# A nanobody against a CBS domain-containing protein

The target was a CBS domain-containing protein from Gammaproteobacteria.

Target sequence: MDVNKVMVSNVASCRHDTKLESIALMMWDNDCGCIPVVDSENKLIGIVTDRDIAMGAALQHKPLWEMTAQSICGEREVYCCKTRDDIHRALKLMQVHEVRRLPVVDSQNKLVGIISMGDVLASAEPAKDAALPLYELAAMLHAVSAHHTVPKLSASA

Starting nanobody, numbered sequentially along the chain: EVQLQASGGGLVQAGGSLRLSCAASGRTDDNYSMAWFRQAPGKEREFVTAISMSFGKASYTDSVKGRFTISRDNAKNTVYLEMNSLKPEDTAVYYCATLEVLAVRPSRREEHYDYWGQGTQVTVSS

A model of the two together, with the target as the first chain:
Amino acid sequence: MDVNKVMVSNVASCRHDTKLESIALMMWDNDCGCIPVVDSENKLIGIVTDRDIAMGAALQHKPLWEMTAQSICGEREVYCCKTRDDIHRALKLMQVHEVRRLPVVDSQNKLVGIISMGDVLASAEPAKDAALPLYELAAMLHAVSAHHTVPKLSASA
Amino acid sequence: EVQLQASGGGLVQAGGSLRLSCAASGRTDDNYSMAWFRQAPGKEREFVTAISMSFGKASYTDSVKGRFTISRDNAKNTVYLEMNSLKPEDTAVYYCATLEVLAVRPSRREEHYDYWGQGTQVTVSS
């Protein structure tokens, strides 16, 4: 099954000099936690998450309107996939590199979508894709859910 | 299966220049990245530079910025490392490697790299 069959194609994006305040509002307006960064030709150059914004502001002690996508993307690794990639490859990339979302690009490296762990899981319906291994899905679900089940001491203290 | 052929090492005086190359055989697309790592005697292997073969974006470890330049030739599946203003601390075995995933900015972590060349010795005399 190709990534383009599973991905979300209505994707908001930003530029390297977009202020973090504006990016946060884009996340609010689009109900998302992740905004890809593109150049003037819509080619992918980075990604900004809500976690990046929160940690960037906290660690740099600056307001969001004084920070840009470039100031928090830094030299961080940025992975993506192509529209024709198989979803098993996208799943493996997410697992190996510990990312929950991947920008999707076309043959000219222009941004065309985002695929998430949730999108891959939804595509695993047994009637539609018997080739997707159930143990791979279970391992991915286990990895995603681990943080939500065990913070009792730090949260309750 | 990807095979890597590195060349261009040698002995050079401090302040001199060298050019390394690394060719990847067995490629049918540019959905990968190539990197150079180096290992000095008695030290662990460290990241030097990488380039996305699809995006063309390069990154460098701080100690080589402004002195080393990586470039790609997609038609030959080859990267070149131009090493200028060489210092004795650049003395190491230089390894090329491929990362078999599409990236804008590829990993600097050696454990992520899939295929490795044999290495080429670079020696910079003081």
């Amino acid at each position: 099954m190709d990534v383009n069959k599973v991905m979300v194609s209505n994707v908001a994006s930003c530029r390297h000099d977009t202020k973090l305040e504006s990016i946060a509002l884009m996340m609010w307006d689009n109900d998302c936690g992740c905004i890809p960064v593109v150049d003037s030709e819509n080619k992918l150059i980075g990604i900004v998450t809500d976690r990046d914004i929160a940690m960037g502001a906290a660690l740099q002690h600056k307001p969001l309107w004084e920070m840009t996508a470039q100031s928090i993307c830094g030299e961080r690794e940025v992975y993506c996939c192509k529209t024709r990639d198989d979803i098993h490859r996208a799943l493996k990339l997410m697992q190996v590199h510990e990312v929950r979302r991947l920008p999707v690009v076309d043959s000219q490296n222009k941004l065309v979508g985002i695929i998430s762990m949730g999108d891959v899981l939804a595509s695993a319906e047994p009637a539609k894709d018997a080739a997707l291994p159930l143990y791979e899905l279970a391992a991915m679900l286990h990895a995603v859910s681990a943080h939500h089940t065990v913070p009792k001491l730090s949260a309750s203290a | 299966e990807v095979q890597l052929q590195a060349s261009g090492g040698g002995l050079v005086q401090a302040g001199g220049s060298l050019r390394l190359s690394c060719a990847a055989s067995g490629r049918t697309d540019d959905n990968y990245s190539m990197a150079w790592f180096r290992q000095a005697p008695g030290k662990e292997r460290e990241f030097v530079t990488a380039i996305s073969m699809s995006f063309g974006k390069a990154s460098y470890t701080d100690s080589v910025k402004g002195r080393f330049t990586i470039s790609r030739d997609n038609a030959k599946n080859t990267v070149y490392l131009e090493m200028n203003s060489l210092k004795p601390e650049d003395t190491a075995v230089y390894y090329c490697a491929t990362l078999e995933v599409l990236a804008v900015r590829p990993s600097r972590r050696e454990e992520h790299y899939d295929y490795w060349g044999q290495g080429t010795q670079v020696t910079v005399s003081s």

All structures and binding effects here are model predictions, and experiments might show otherwise.

## The CDR3 and CDR2 loops

The first candidate swapped A to K at position 103 in the binder's CDR3, where alanine rested against the target's Y79. The calculation strongly disfavored it and found no reliable complex. A long, charged side chain may not have fitted where a methyl group had sat.

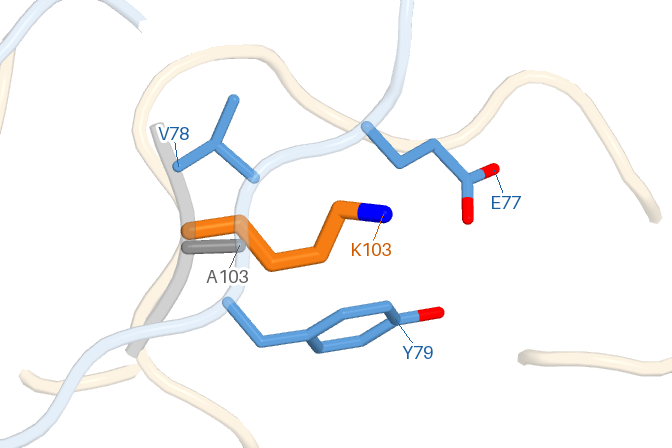
A to K at position 103 near target E77, V78 and Y79, with the old side chain gray, the new one orange and the target's residues blue. Dashes in these pictures mark polar contacts in a single prediction; the description keeps to bonds found in a majority of the models.

Farther along CDR3, the binder's H112 lay against the target's H97. Swapping H to N at position 112 was predicted to be harmless but no real help, so histidine stayed. Asparagine kept the contact, suggesting that it did not require a ring.

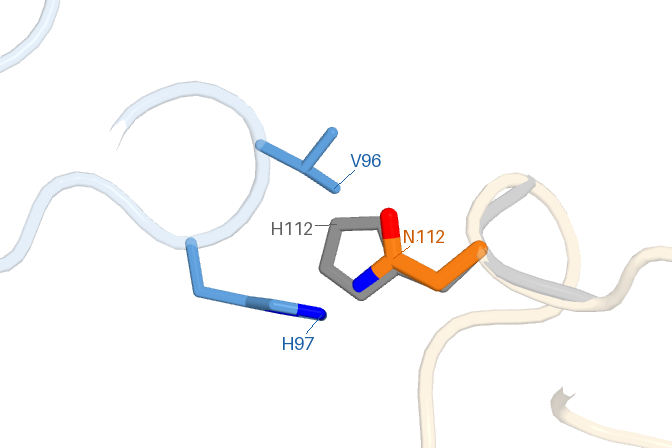
H to N at position 112 near target V96 and H97, with the old binder laid onto the new pose.

In CDR2, the swap of F to S at position 55 removed a ring that touched the target's C80, V105 and N109. This candidate ranked far lower, and its placement was uncertain. Serine was probably too small and polar to cover that partly hydrophobic patch.

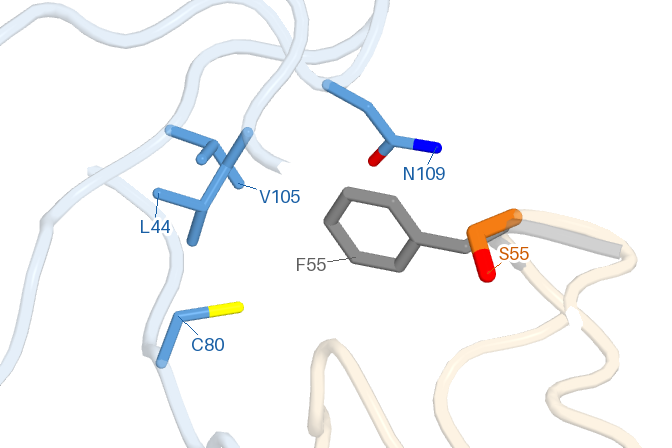
F to S at position 55, laid onto the earlier pose near target L44, C80, V105 and N109.

The binder's E100, in CDR3, only grazed the target's R89. Swapping E to D at position 100 was predicted to impair binding severely, leaving no dependable pose. The charge was unchanged and the side chain only slightly shorter, so the faint original contact did not explain the loss.

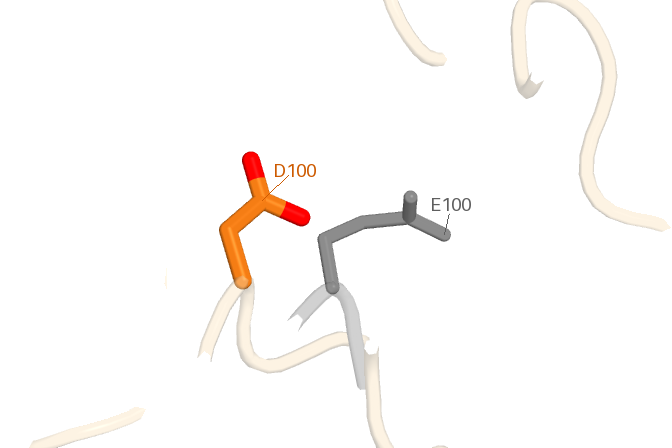
E to D at position 100, with no target residue close enough to be drawn.

## CDR3 along the target's strand

Next came V to L at position 104. Valine nestled against the target's L44, I45 and V78, and its backbone hydrogen-bonded to that of V78. The candidate ranked about level with the working design, which kept valine. Leucine lost the L44 contact but preserved the rest, so the site appeared to accept a slightly larger hydrophobic residue.

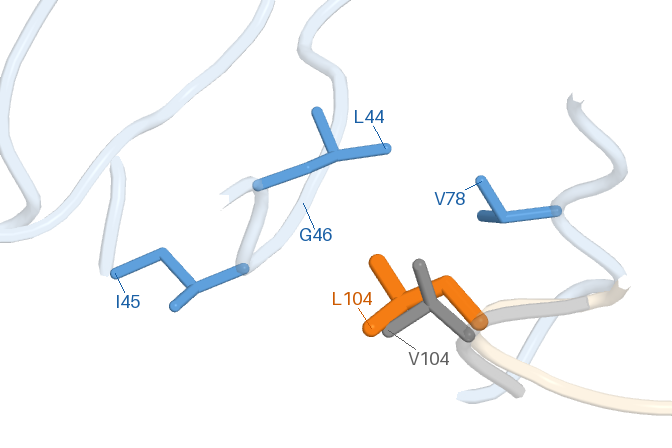
V to L at position 104 near target L44, I45, G46 and V78.

The binder's L102 paired its backbone with the target's C80 and lay across C80, C81 and K82. A swap of L to I at position 102 was heavily disfavored by the calculation, which could not place the binder with confidence. As the two residues are isomers, shape was the likely cause: isoleucine branches closer to the backbone and may have crowded the pairing.

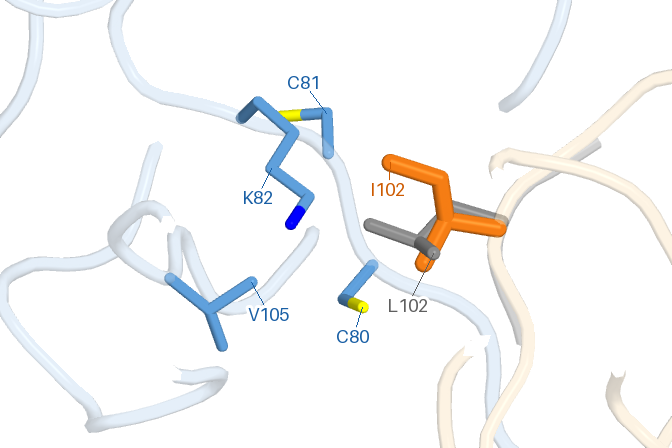
L to I at position 102 near target C80, C81, K82 and V105.

Swapping S to G at position 107 removed a serine that hydrogen-bonded to the target's E77. This was predicted to improve binding, and the candidate became the working design. The glycine backbone formed a hydrogen bond with the target's Y79. Glycine allows backbone angles that other residues resist, which may have let the loop settle against the tyrosine.

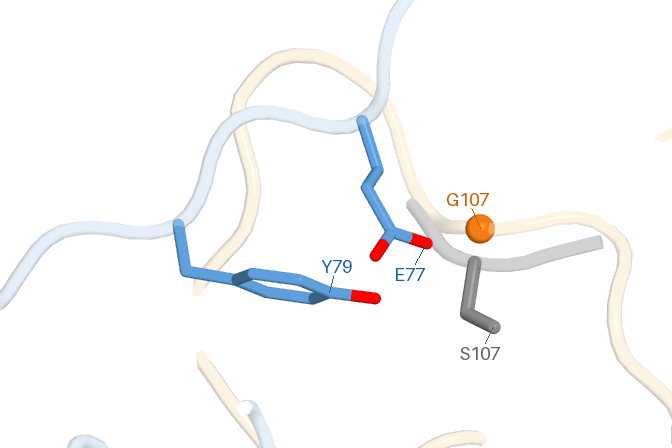
S to G at position 107 near target E77 and Y79.

## The surface around the target's C80

In the working design, now carrying G107, the binder's F55 touched the target's C80 and N109. The swap of F to N at position 55 was predicted to be very harmful, and no convincing complex emerged. Asparagine is larger than serine but also polar, so both results pointed to a need for a bulky, nonpolar surface here.

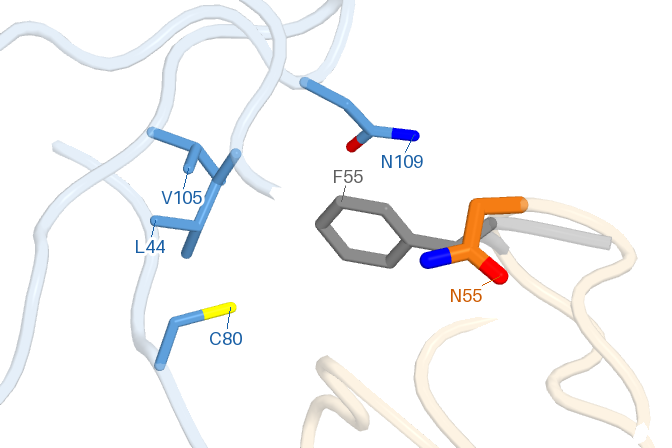
F to N at position 55, laid onto the earlier pose near target L44, C80, V105 and N109.

Another candidate swapped L to W at position 102, replacing the leucine that spanned the target's C80, C81 and K82. It ranked lower and was set aside. Tryptophan nevertheless kept those contacts and the backbone pairing, and added a hydrogen bond to the target's D85. The binder's H112 also gained packing against the target's V96 and a hydrogen bond to its backbone. These contacts did not account for the decline, although the large ring may have been awkward to accommodate.

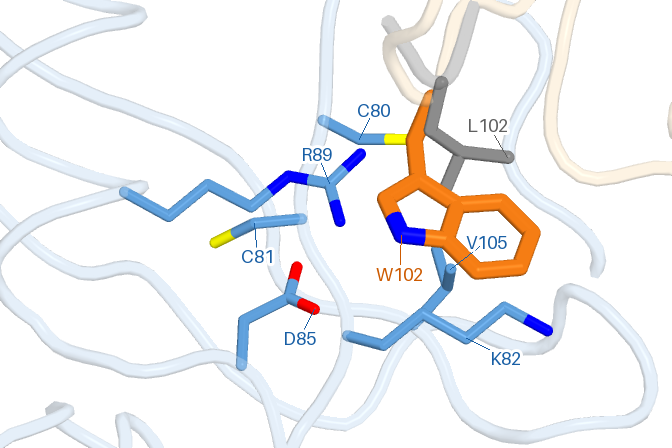
L to W at position 102 near target C80, C81, K82, D85, R89 and V105.

The swap of L to D at position 102 put a negative charge where leucine met the target's C80, C81 and K82. The calculation disfavored it sharply and gave no trustworthy pose. Any attraction to K82 apparently could not replace the nonpolar packing. Together, the swaps here suggested that both leucine's shape and its hydrophobicity mattered.

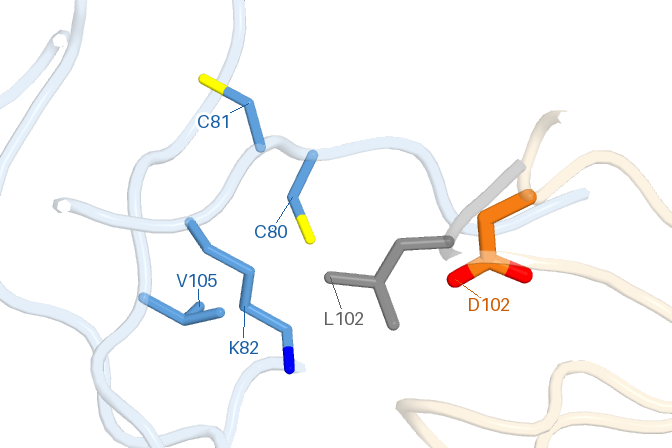
L to D at position 102 near target C80, C81, K82 and V105.

## The middle of CDR3

Swapping A to I at position 103 enlarged the side chain touching the target's Y79 while keeping it nonpolar. Binding was predicted to be badly impaired, with no well-defined complex. Since isoleucine is uncharged, bulk seemed a better explanation than charge for both this result and the lysine one.

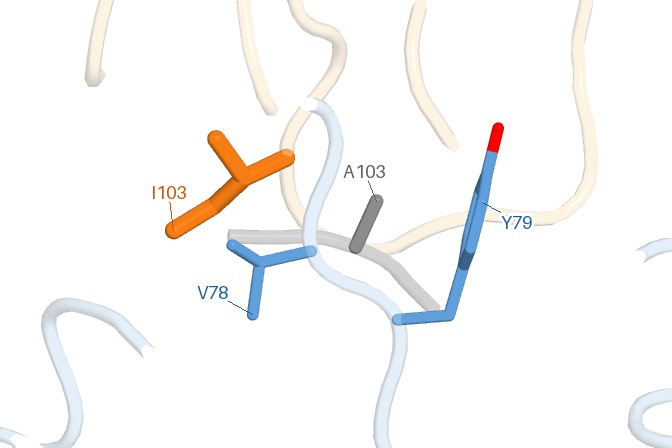
A to I at position 103, laid onto the earlier pose near target V78 and Y79.

The neighboring swap, V to N at position 104, replaced the valine tucked against the target's L44, I45 and V78. It ranked much lower, and the binder's position was unresolved. Leucine had been tolerated, so the likely problem was burying a polar amide among hydrophobic side chains.

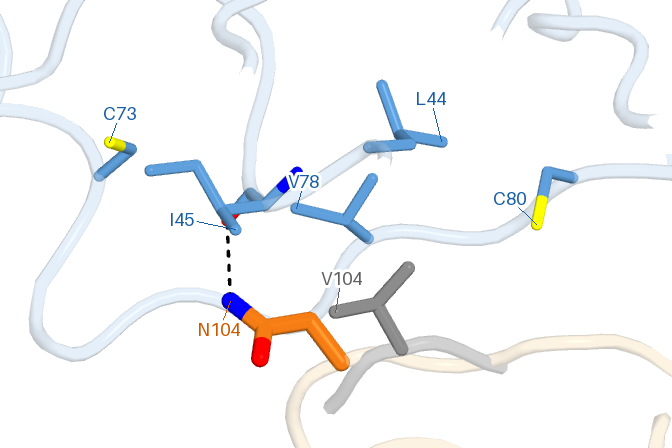
V to N at position 104 near target L44, I45, C73, V78 and C80.

With A to F at position 103, an aromatic ring replaced the methyl group beside the target's Y79. The swap was predicted to be highly harmful and produced no credible pose. Aromatic rings can stack, but this site seemed to lack room: charged, aliphatic and aromatic replacements had all fared poorly, and all were larger than alanine.

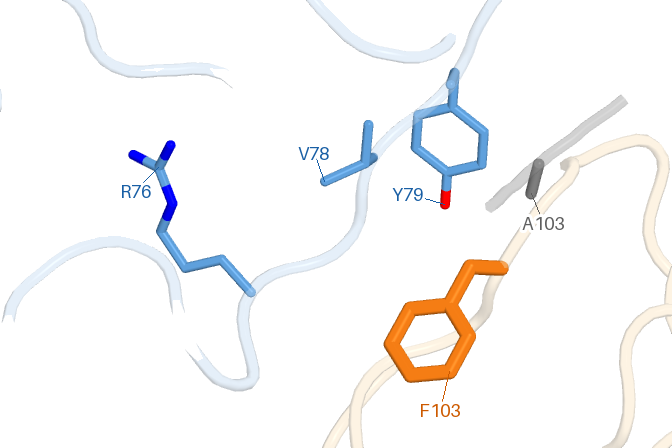
A to F at position 103, laid onto the earlier pose near target R76, V78 and Y79.

The binder's R105 lay along the target's E75, R76 and E77, hydrogen-bonded to the backbone of G74, and paired its own backbone with V78. Swapping R to L at position 105 was favored by the calculation, and L105 joined G107 in the working design. Leucine kept only the packing on E75 and the V78 pairing. The shorter contact list did not explain the gain, but leucine may have cost less to immobilize and shield from water than a flexible, charged arginine.

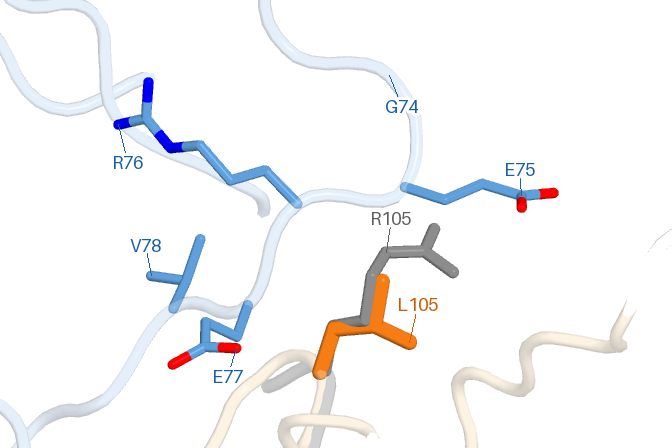
R to L at position 105 near target G74, E75, R76, E77 and V78.

The swap of P to R at position 106 changed a residue that merely brushed the target's E77 and Y79. This candidate ranked far below the working design and had no reliable pose. Proline restricts the backbone, so it may have been holding the loop in shape, although arginine's size or charge could also have been responsible.

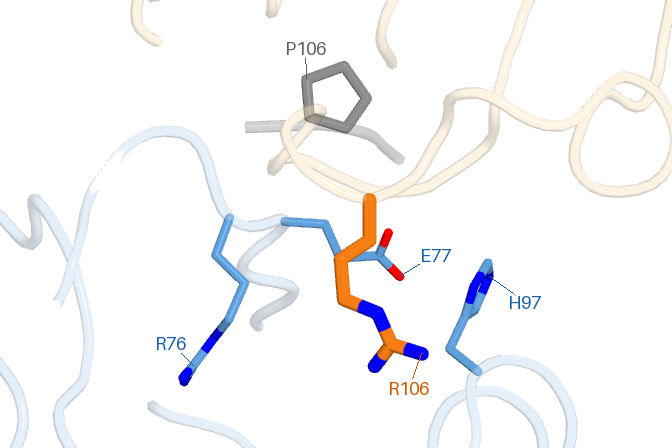
P to R at position 106, laid onto the earlier pose near target R76, E77 and H97.

Swapping L to F at position 105 altered the residue that touched the target's E75 and paired with V78. The change was predicted to be roughly neutral, and leucine was retained. Phenylalanine made the same contacts, suggesting that this site accepted nonpolar side chains of different shapes.

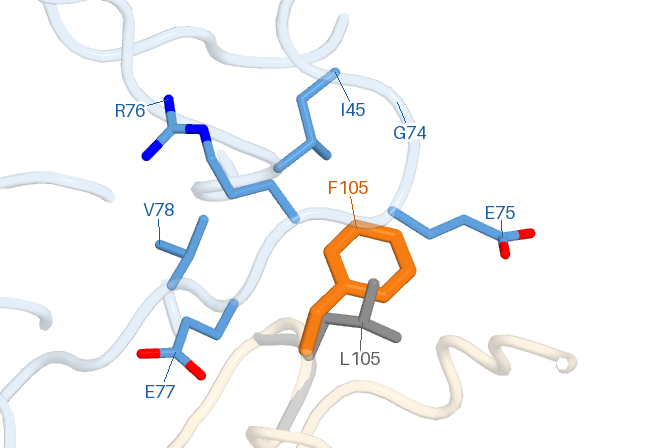
L to F at position 105 near target I45, G74, E75, R76, E77 and V78.

## What the target wants from a binder

The best design carried S to G at position 107 and R to L at position 105. It ranked far higher than the starting nanobody, and its interface was predicted with confidence.

Final sequence: EVQLQASGGGLVQAGGSLRLSCAASGRTDDNYSMAWFRQAPGKEREFVTAISMSFGKASYTDSVKGRFTISRDNAKNTVYLEMNSLKPEDTAVYYCATLEVLAVLPGRREEHYDYWGQGTQVTVSS

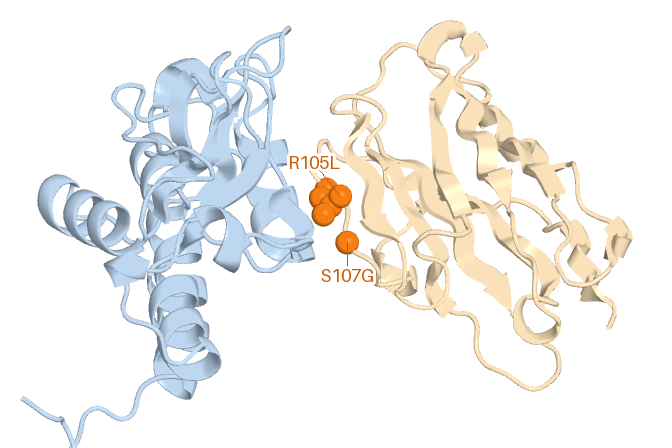
The whole final complex, with the target pale blue, the binder pale orange and the side chains that differ from the start as orange spheres.

The predictions favored a CDR3 running along the target's V78 to C80, held by backbone hydrogen bonds from binder positions 102, 104 and 105. They preferred leucine at 102, small alanine at 103 against target Y79, and valine or leucine at 104 against target I45 and V78. Position 105 did best with leucine or phenylalanine, followed by proline at 106 and glycine at 107. In CDR2, the calculations favored phenylalanine at 55, covering the target's L44, C80, V105 and N109. Position 112 accepted histidine or asparagine.

The final model also included binder V101 against target Y79 and L93, hydrogen bonds from binder S54 to target N109, and salt bridges from binder K65 and R108 to target E75, though no swap tested these residues.

The predictions argued against polar residues at binder positions 55, 102 and 104, bulky ones at 103, and isoleucine or tryptophan at 102. They also discouraged shortening E100 or replacing P106 with arginine, although both original residues had touched the target only lightly.